The target is the chemotaxis protein CheY from Magnetobacterium, or possibly one domain of it: MIAEVDIGLLKKEVTVLCVEDELIIMESLRMVLRRRFDLIYMASNGEKGLELFKKHNIDIVITDIMMPVMSGIEMARNILELKPATPIIALSAINEGPLMKQVIDVGIKWHIIKPFSDEEFFSVIYEAAIEAYQRREQSTS

The starting design is a 77-residue minibinder: NEDDKPVTSADIERILDLMKELLREIMREGDGSVDELVRRLMIKFKAHPKEFRKYRRVFSEEEIAQLARVLVEQAKQ

Backbone model:
């Protein structure tokens, strides 16, 4: 290995919020996420996602862009007003390209286009998790 | 080679659609307890060996049964 990130440390210490409106897809995402992260919150829409973000100390957010009630973009705007450096990973379909300007403008830095493999998914998520972990460590004194 | 191709989110969604359709077939044949319907769904899904093997590359059989339970519980509401 050229560089080592302590994956075991990320697993134990990084708190993930994942927002997905379809229950069966949400459960499948939870199953793959729990293999790599111990601290996971799931929400079925942006309003519930924002409530969990306010209630818990969330390090990274994974969200679909297009959701009923409150979109992923709208939720991200509210999250970044509360905690501007929060890593947010957007999941989008290829036909949602016109929304990418809004994703960038709101401050979402990571983006995964469907369809994706497990490897592609976690490659992006680990980048976000490392950033969140390093920022948190720099802020503890 | 089929095993060299990564399983994608589209593959997962397509297989979930298959499981939903199989469940509709099962429920047309007769209702039952959640446990009974899950058992019947798993039997029908395993009769689709290409799709079952692909799903198994991502999920254990126990995890697949739990996803089947989610589908059954949604359908009975």

The site on CheY has a helical face, formed by Leu23, Ile24, Ile25, Glu27, Ser28, Met31, Val32, Arg34 and Arg35, with Glu22 just before it. Alongside lies a loop running from Lys114 through Pro115 and Phe116 to Ser117, followed by Asp118. The binder lays its fourth helix against the helical face and meets the loop near the start of its first helix.

All structures and outcomes here are computed, and none has been checked by experiment. Each step makes substitutions in the best design so far, called the template, and is judged against it.

What happens when the binder's glutamate 63 goes to asparagine and glutamine 74 to arginine? Computed binding goes down sharply. In the template, these residues sit toward opposite ends of helix 4: Glu63 rests on the target's Met31 and forms a salt bridge with its Arg35, while Gln74 lies against its Leu23. Neutral asparagine cannot keep that salt bridge, which may matter, but the variant has no reliable bound structure and neither substitution can be singled out.

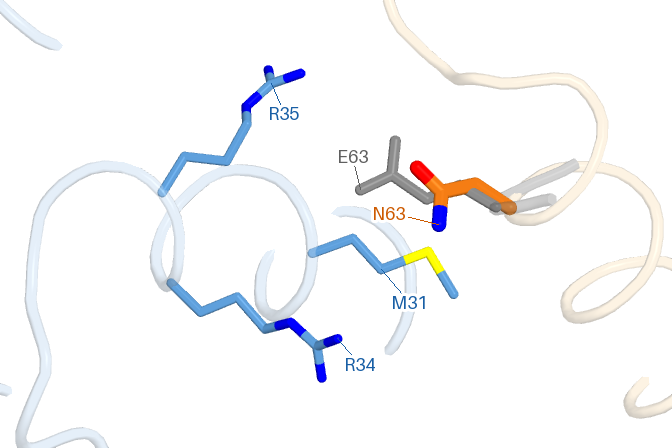
Glutamate 63 to asparagine near the target's Met31, Arg34 and Arg35, with the old side chain gray, the new one orange and target residues blue, as in all close-ups. Dashes in these pictures mark polar contacts in a single prediction; the text counts only contacts that most of the models share.

How does the binder fare with threonine 8 to isoleucine? Predicted affinity falls steeply. Thr8, in the loop leading into helix 1, touches the target's Phe116, whereas the Ile8 variant cannot be placed with confidence. A threonine just before a helix often caps it with its hydroxyl, so the loss may lie in the binder's local shape.

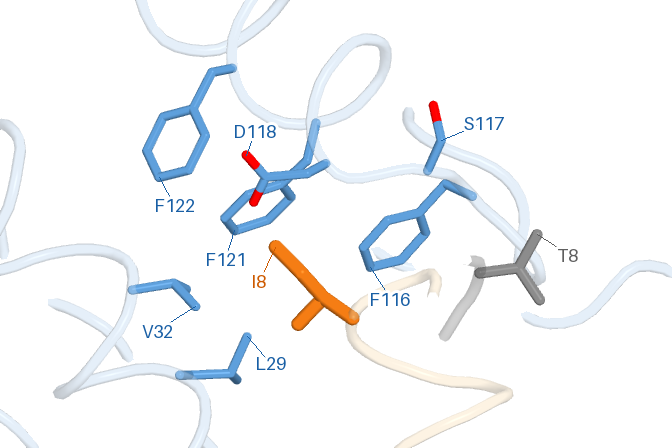
Threonine 8 to isoleucine, overlaid on the template's pose, near the target's Phe116, Ser117 and Asp118.

What about threonine 8 to aspartate together with leucine 67 to lysine? The pair is computed to be strongly unfavorable, and the binding mode becomes uncertain. The binder's Leu67, in helix 4, normally nestles among the target's Ile24, Glu27, Ser28 and Met31. Lysine brings a charge to that largely nonpolar contact, and aspartate brings another beside the target's Phe116. Either could be costly.

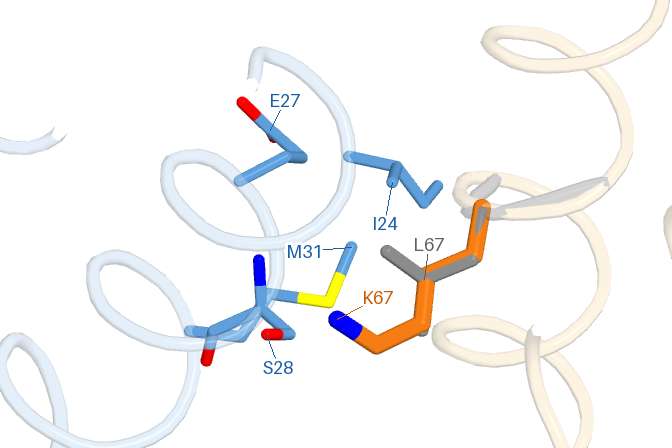
Leucine 67 to lysine, overlaid on the template's pose, with the target's Ile24, Glu27, Ser28 and Met31.

What comes of glutamate 63 to valine with glutamine 74 to asparagine? There is a large drop in computed binding, with no dependable pose to inspect. Valine could in principle lie against the target's Met31, but it offers Arg35 no countercharge. Asparagine is shorter than glutamine and may reach the target's Leu23 less well.

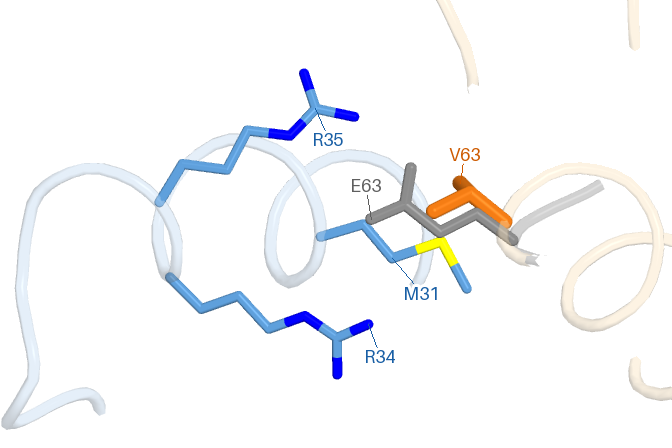
Glutamate 63 to valine, overlaid on the template's pose, beside the target's Met31, Arg34 and Arg35.

How does threonine 8 to isoleucine do alongside serine 9 to glutamate? Predicted affinity falls, though less than with Ile8 alone. Ile8 touches the target's Asp118 instead of Phe116. The template's Ser9 makes a backbone-to-backbone hydrogen bond with Phe116, and its hydroxyl also bonds to that residue's backbone. Glu9 keeps the backbone pairing and lies along the target's Lys114, Pro115 and Phe116, but the side-chain bond is gone, which plausibly contributes to the decline.

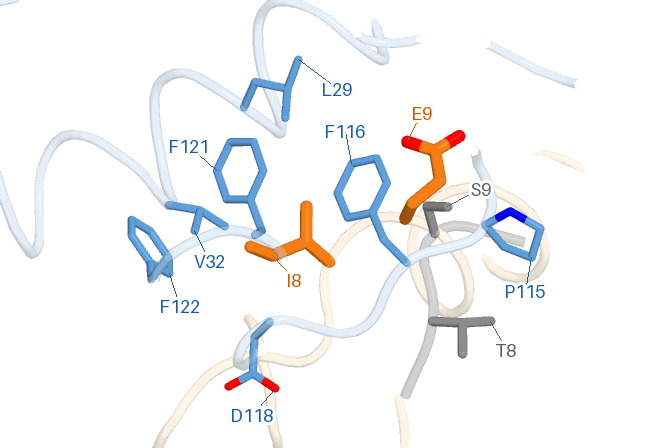
Serine 9 to glutamate and threonine 8 to isoleucine, near the target's Pro115, Phe116 and Asp118.

And glutamate 63 to isoleucine, paired with glutamine 74 to asparagine? This combination is computed to be very unfavorable, again without a trustworthy bound structure. A larger nonpolar side chain facing the target's Met31 does not rescue the design. Every replacement of Glu63 so far removes the charge opposite the target's Arg35, but each also comes with a loss of Gln74, so the cause remains open.

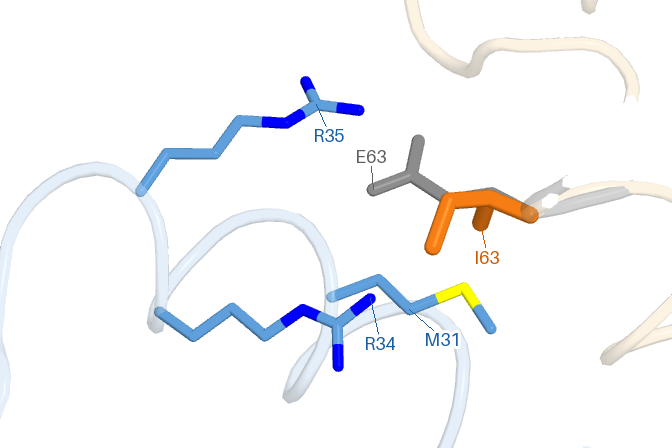
Glutamate 63 to isoleucine, overlaid on the template's pose, with the target's Met31, Arg34 and Arg35.

What follows from glutamate 2 to aspartate and leucine 16 to phenylalanine? Computed binding goes up. The binder's Leu16, in helix 1, touches only the target's Ile24, while Phe16 spreads across Ile24, Ile25 and Ser28. Position 2 makes no lasting contact in either form. A broad ring covering more nonpolar surface is the likelier explanation, although this step does not isolate it. Both substitutions enter the template.

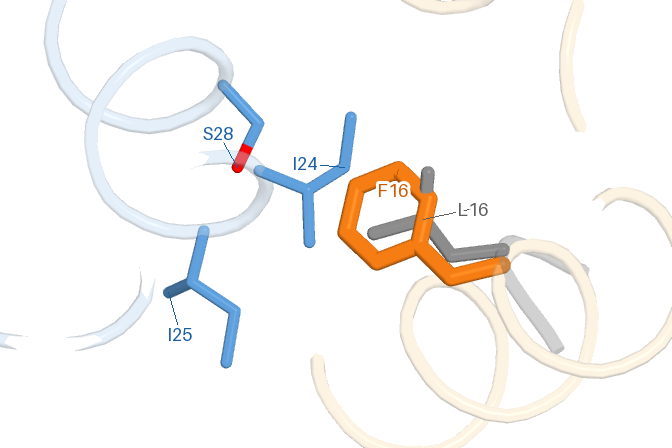
Leucine 16 to phenylalanine, with the target's Ile24, Ile25 and Ser28.

What is the effect of lysine 20 to arginine with phenylalanine 45 to leucine? Predicted affinity rises markedly. In helix 1, Arg20 forms the same salt bridge with the target's Glu22 that Lys20 does, and position 45, in helix 2, stays clear of the target. The contacts therefore do not explain the gain. Arginine may pair better with the carboxylate, or leucine may suit the binder's fold. Both are carried forward.

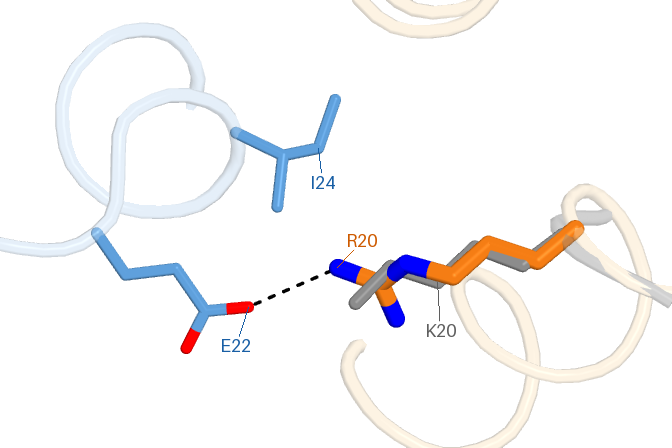
Lysine 20 to arginine, near the target's Glu22 and Ile24.

Suppose phenylalanine 16 goes back to leucine and valine 70 to glutamate? Computed binding drops heavily, and no convincing pose emerges. The ring that covers the target's Ile24, Ile25 and Ser28 is lost. The binder's Val70, in helix 4, sits against the target's Leu23, Ile24 and Glu27, so glutamate would put a negative charge near both nonpolar side chains and another acid. Since earlier designs dock with Leu16, Glu70 is the stronger suspect.

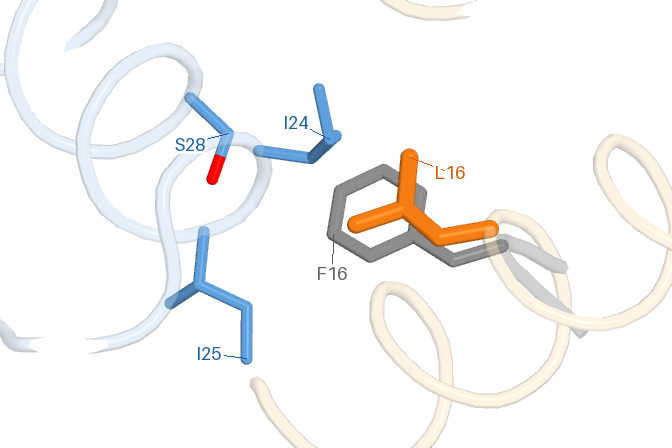
Phenylalanine 16 to leucine, beside the target's Ile24, Ile25 and Ser28.

Where does leucine 37 to asparagine lead? Predicted affinity is essentially unchanged. This position in the binder's helix 2 has no persistent contact with CheY before or after, and it appears to tolerate a polar side chain. The template keeps Leu37.

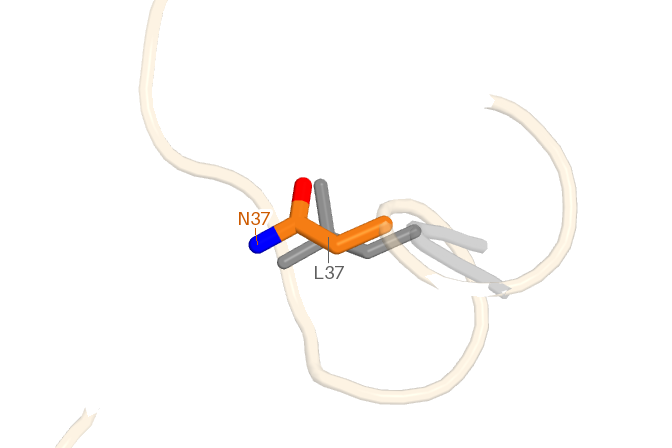
Leucine 37 to asparagine, with no target residue near enough to draw.

How do serine 9 to leucine and phenylalanine 16 to methionine perform? Together they are computed to be highly unfavorable, and the binder's placement becomes unreliable. Leucine lacks the hydroxyl that Ser9 offers to the backbone of the target's Phe116. Methionine replaces the flat ring over the target's Ile24, Ile25 and Ser28 with a narrow, flexible chain. Either loss, or both, could be responsible.

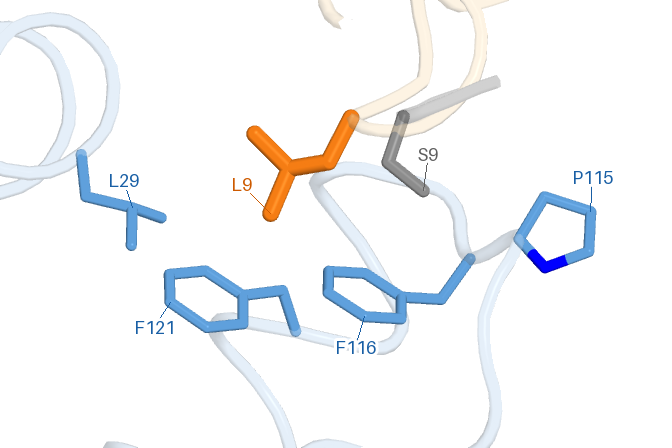
Serine 9 to leucine, near the target's Leu29, Pro115, Phe116 and Phe121.

What does threonine 8 to phenylalanine do? It sends computed binding far down. Phe8 still touches the target's Phe116, but the binder's neighboring Ser9 loses both its side-chain hydrogen bond and its packing with that residue. As with isoleucine, the inference is that position 8 helps set the geometry at the start of helix 1, which a bulkier nonpolar residue disturbs.

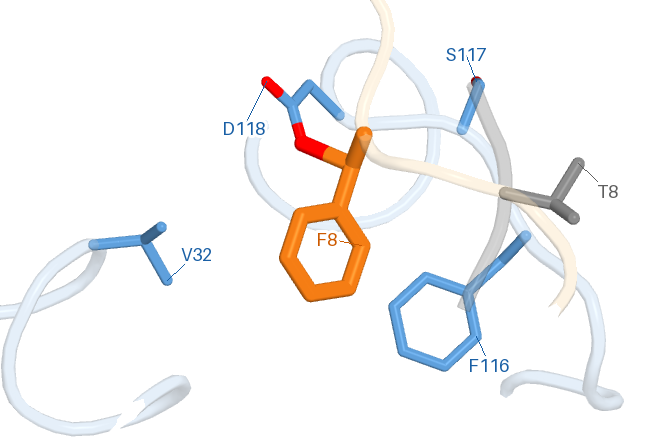
Threonine 8 to phenylalanine, with the old binder overlaid on the new pose, near the target's Val32, Phe116, Ser117 and Asp118.

What about serine 9 to phenylalanine? Predicted affinity falls by a wide margin. The ring reaches the target's Leu29, Val32, Phe116 and Phe121, the backbone pairing with Phe116 survives, and the binder's Thr8 gains contact with the target's Pro115. Yet the hydroxyl's hydrogen bond is missing, as it must be with glutamate or leucine. A small, well-placed polar group seems to be worth more here than added nonpolar contact.

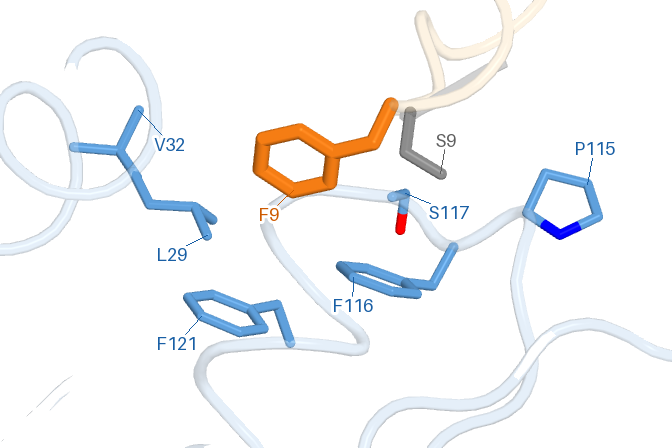
Serine 9 to phenylalanine, among the target's Leu29, Val32, Pro115, Phe116, Ser117 and Phe121.

How does tyrosine 55 to leucine turn out? The substitution is computed to be favorable. Neither residue, in the binder's helix 3, is in steady contact with CheY, so the interface offers no direct explanation. Leucine might help position the nearby binder residues Val58, whose backbone bonds to the target's Arg35, and Phe59, which rests on its Ser28, Met31 and Val32. Leu55 joins the template.

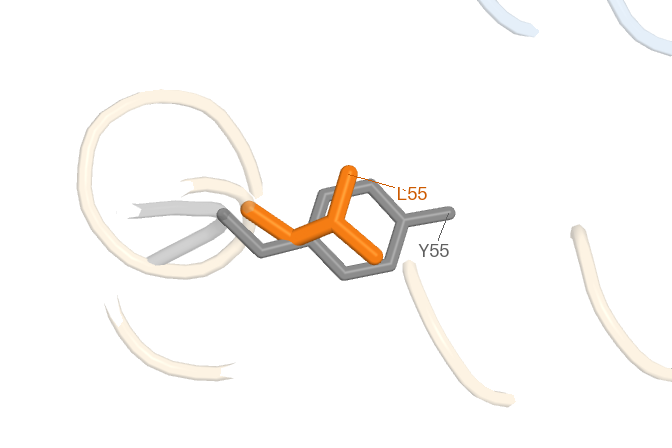
Tyrosine 55 to leucine, with no target residue within drawing range.

What results from valine 7 to leucine with phenylalanine 16 to methionine? Computed binding goes down a long way. The binder's loop residue 7 only grazes the target's Phe116, Ser117 and Asp118 in either form. Met16 retains the target's Ile24 but gives up Ile25 and Ser28, leaving the same narrow footprint that leucine has. That points to the missing ring, though Leu7 may contribute.

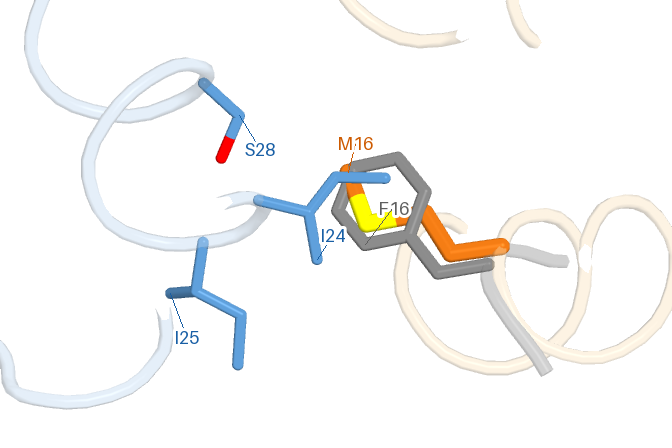
Phenylalanine 16 to methionine, with the target's Ile24, Ile25 and Ser28.

What does leucine 67 to lysine do on its own? Predicted affinity plunges, and the complex can no longer be modelled with confidence. This time the substitution is isolated, so it is sufficient to cause the loss. The nearby Glu27 of the target might seem a partner for lysine, but the spot also involves Ile24, Ser28 and Met31, and burying a charge there probably costs more than any pairing returns.

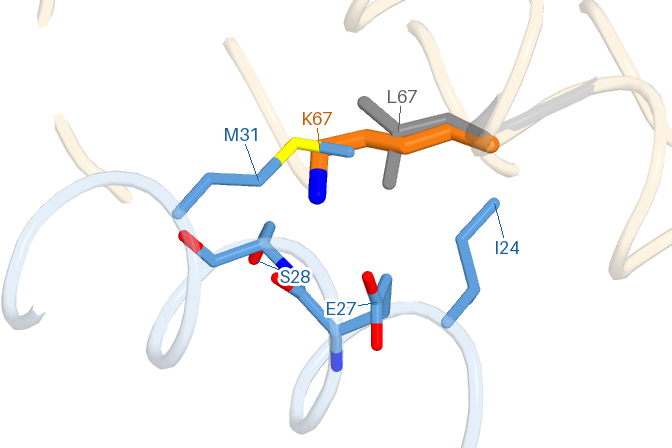
Leucine 67 to lysine, superimposed on the template's pose, among the target's Ile24, Glu27, Ser28 and Met31.

What happens with aspartate 2 back to glutamate and proline 49 to serine? Computed binding holds about level, and the template stays as it is. Neither the binder's N-terminal loop position nor residue 49 in helix 3 engages the target. The apparent indifference at position 2 fits the view that Phe16 supplies the gain seen when it arrives with Asp2.

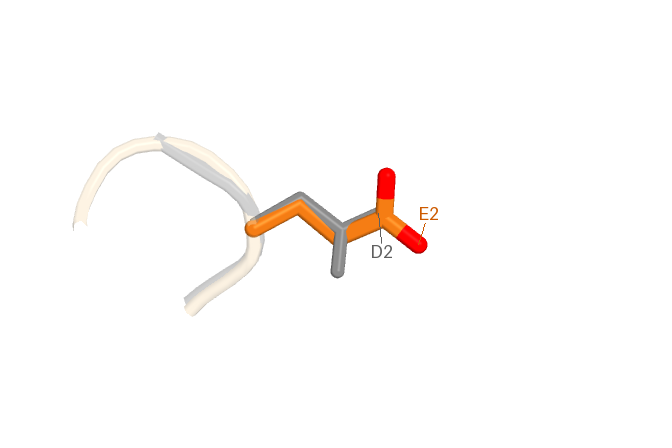
Aspartate 2 to glutamate, with no target residue close enough to show.

The best design overall has a confidently modelled interface and far higher predicted affinity than the start. It carries Asp2, Phe16, Arg20, Leu45 and Leu55: NDDDKPVTSADIERIFDLMRELLREIMREGDGSVDELVRRLMIKLKAHPKEFRKLRRVFSEEEIAQLARVLVEQAKQ

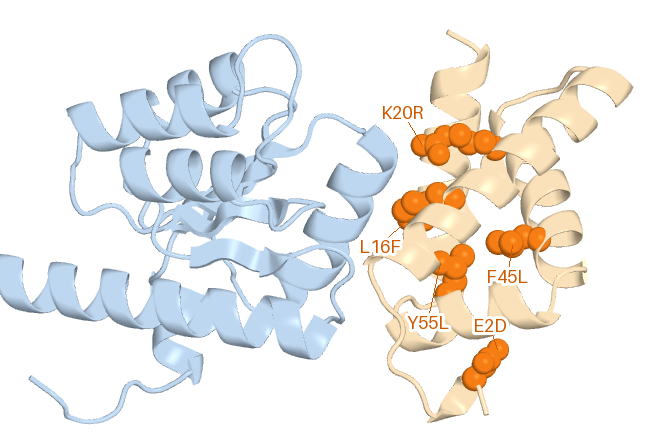
The whole final complex, with the target pale blue, the binder pale orange and the side chains that differ from the start as orange spheres.

So what does this target want from a binder? On CheY's helical face, the predictions favor broad nonpolar coverage: an aromatic ring at binder position 16 over Ile24, Ile25 and Ser28, leucine at 67, and a nonpolar residue such as valine at 70. The binder's Phe59, Gln66 and Leu71 complete that surface, and its Glu13 touches Ile25 in the final model, though none of these is varied. At the edges, the predictions favor keeping Glu63 opposite the target's Arg35 and Gln74 against its Leu23, a pair only ever changed together. At the target's Phe116 loop, they favor the small hydroxyl-bearing Thr8 and Ser9.

Arg20 and Leu45 are favored jointly, although the salt bridge to the target's Glu22 is not a steady feature of the final model, and Leu55 shows that a residue away from the interface can raise computed binding. The predictions argue against charge at 67 and probably 70, slimmer side chains at 16, and bulky nonpolar residues at 8 or 9, even where they touch more of the target.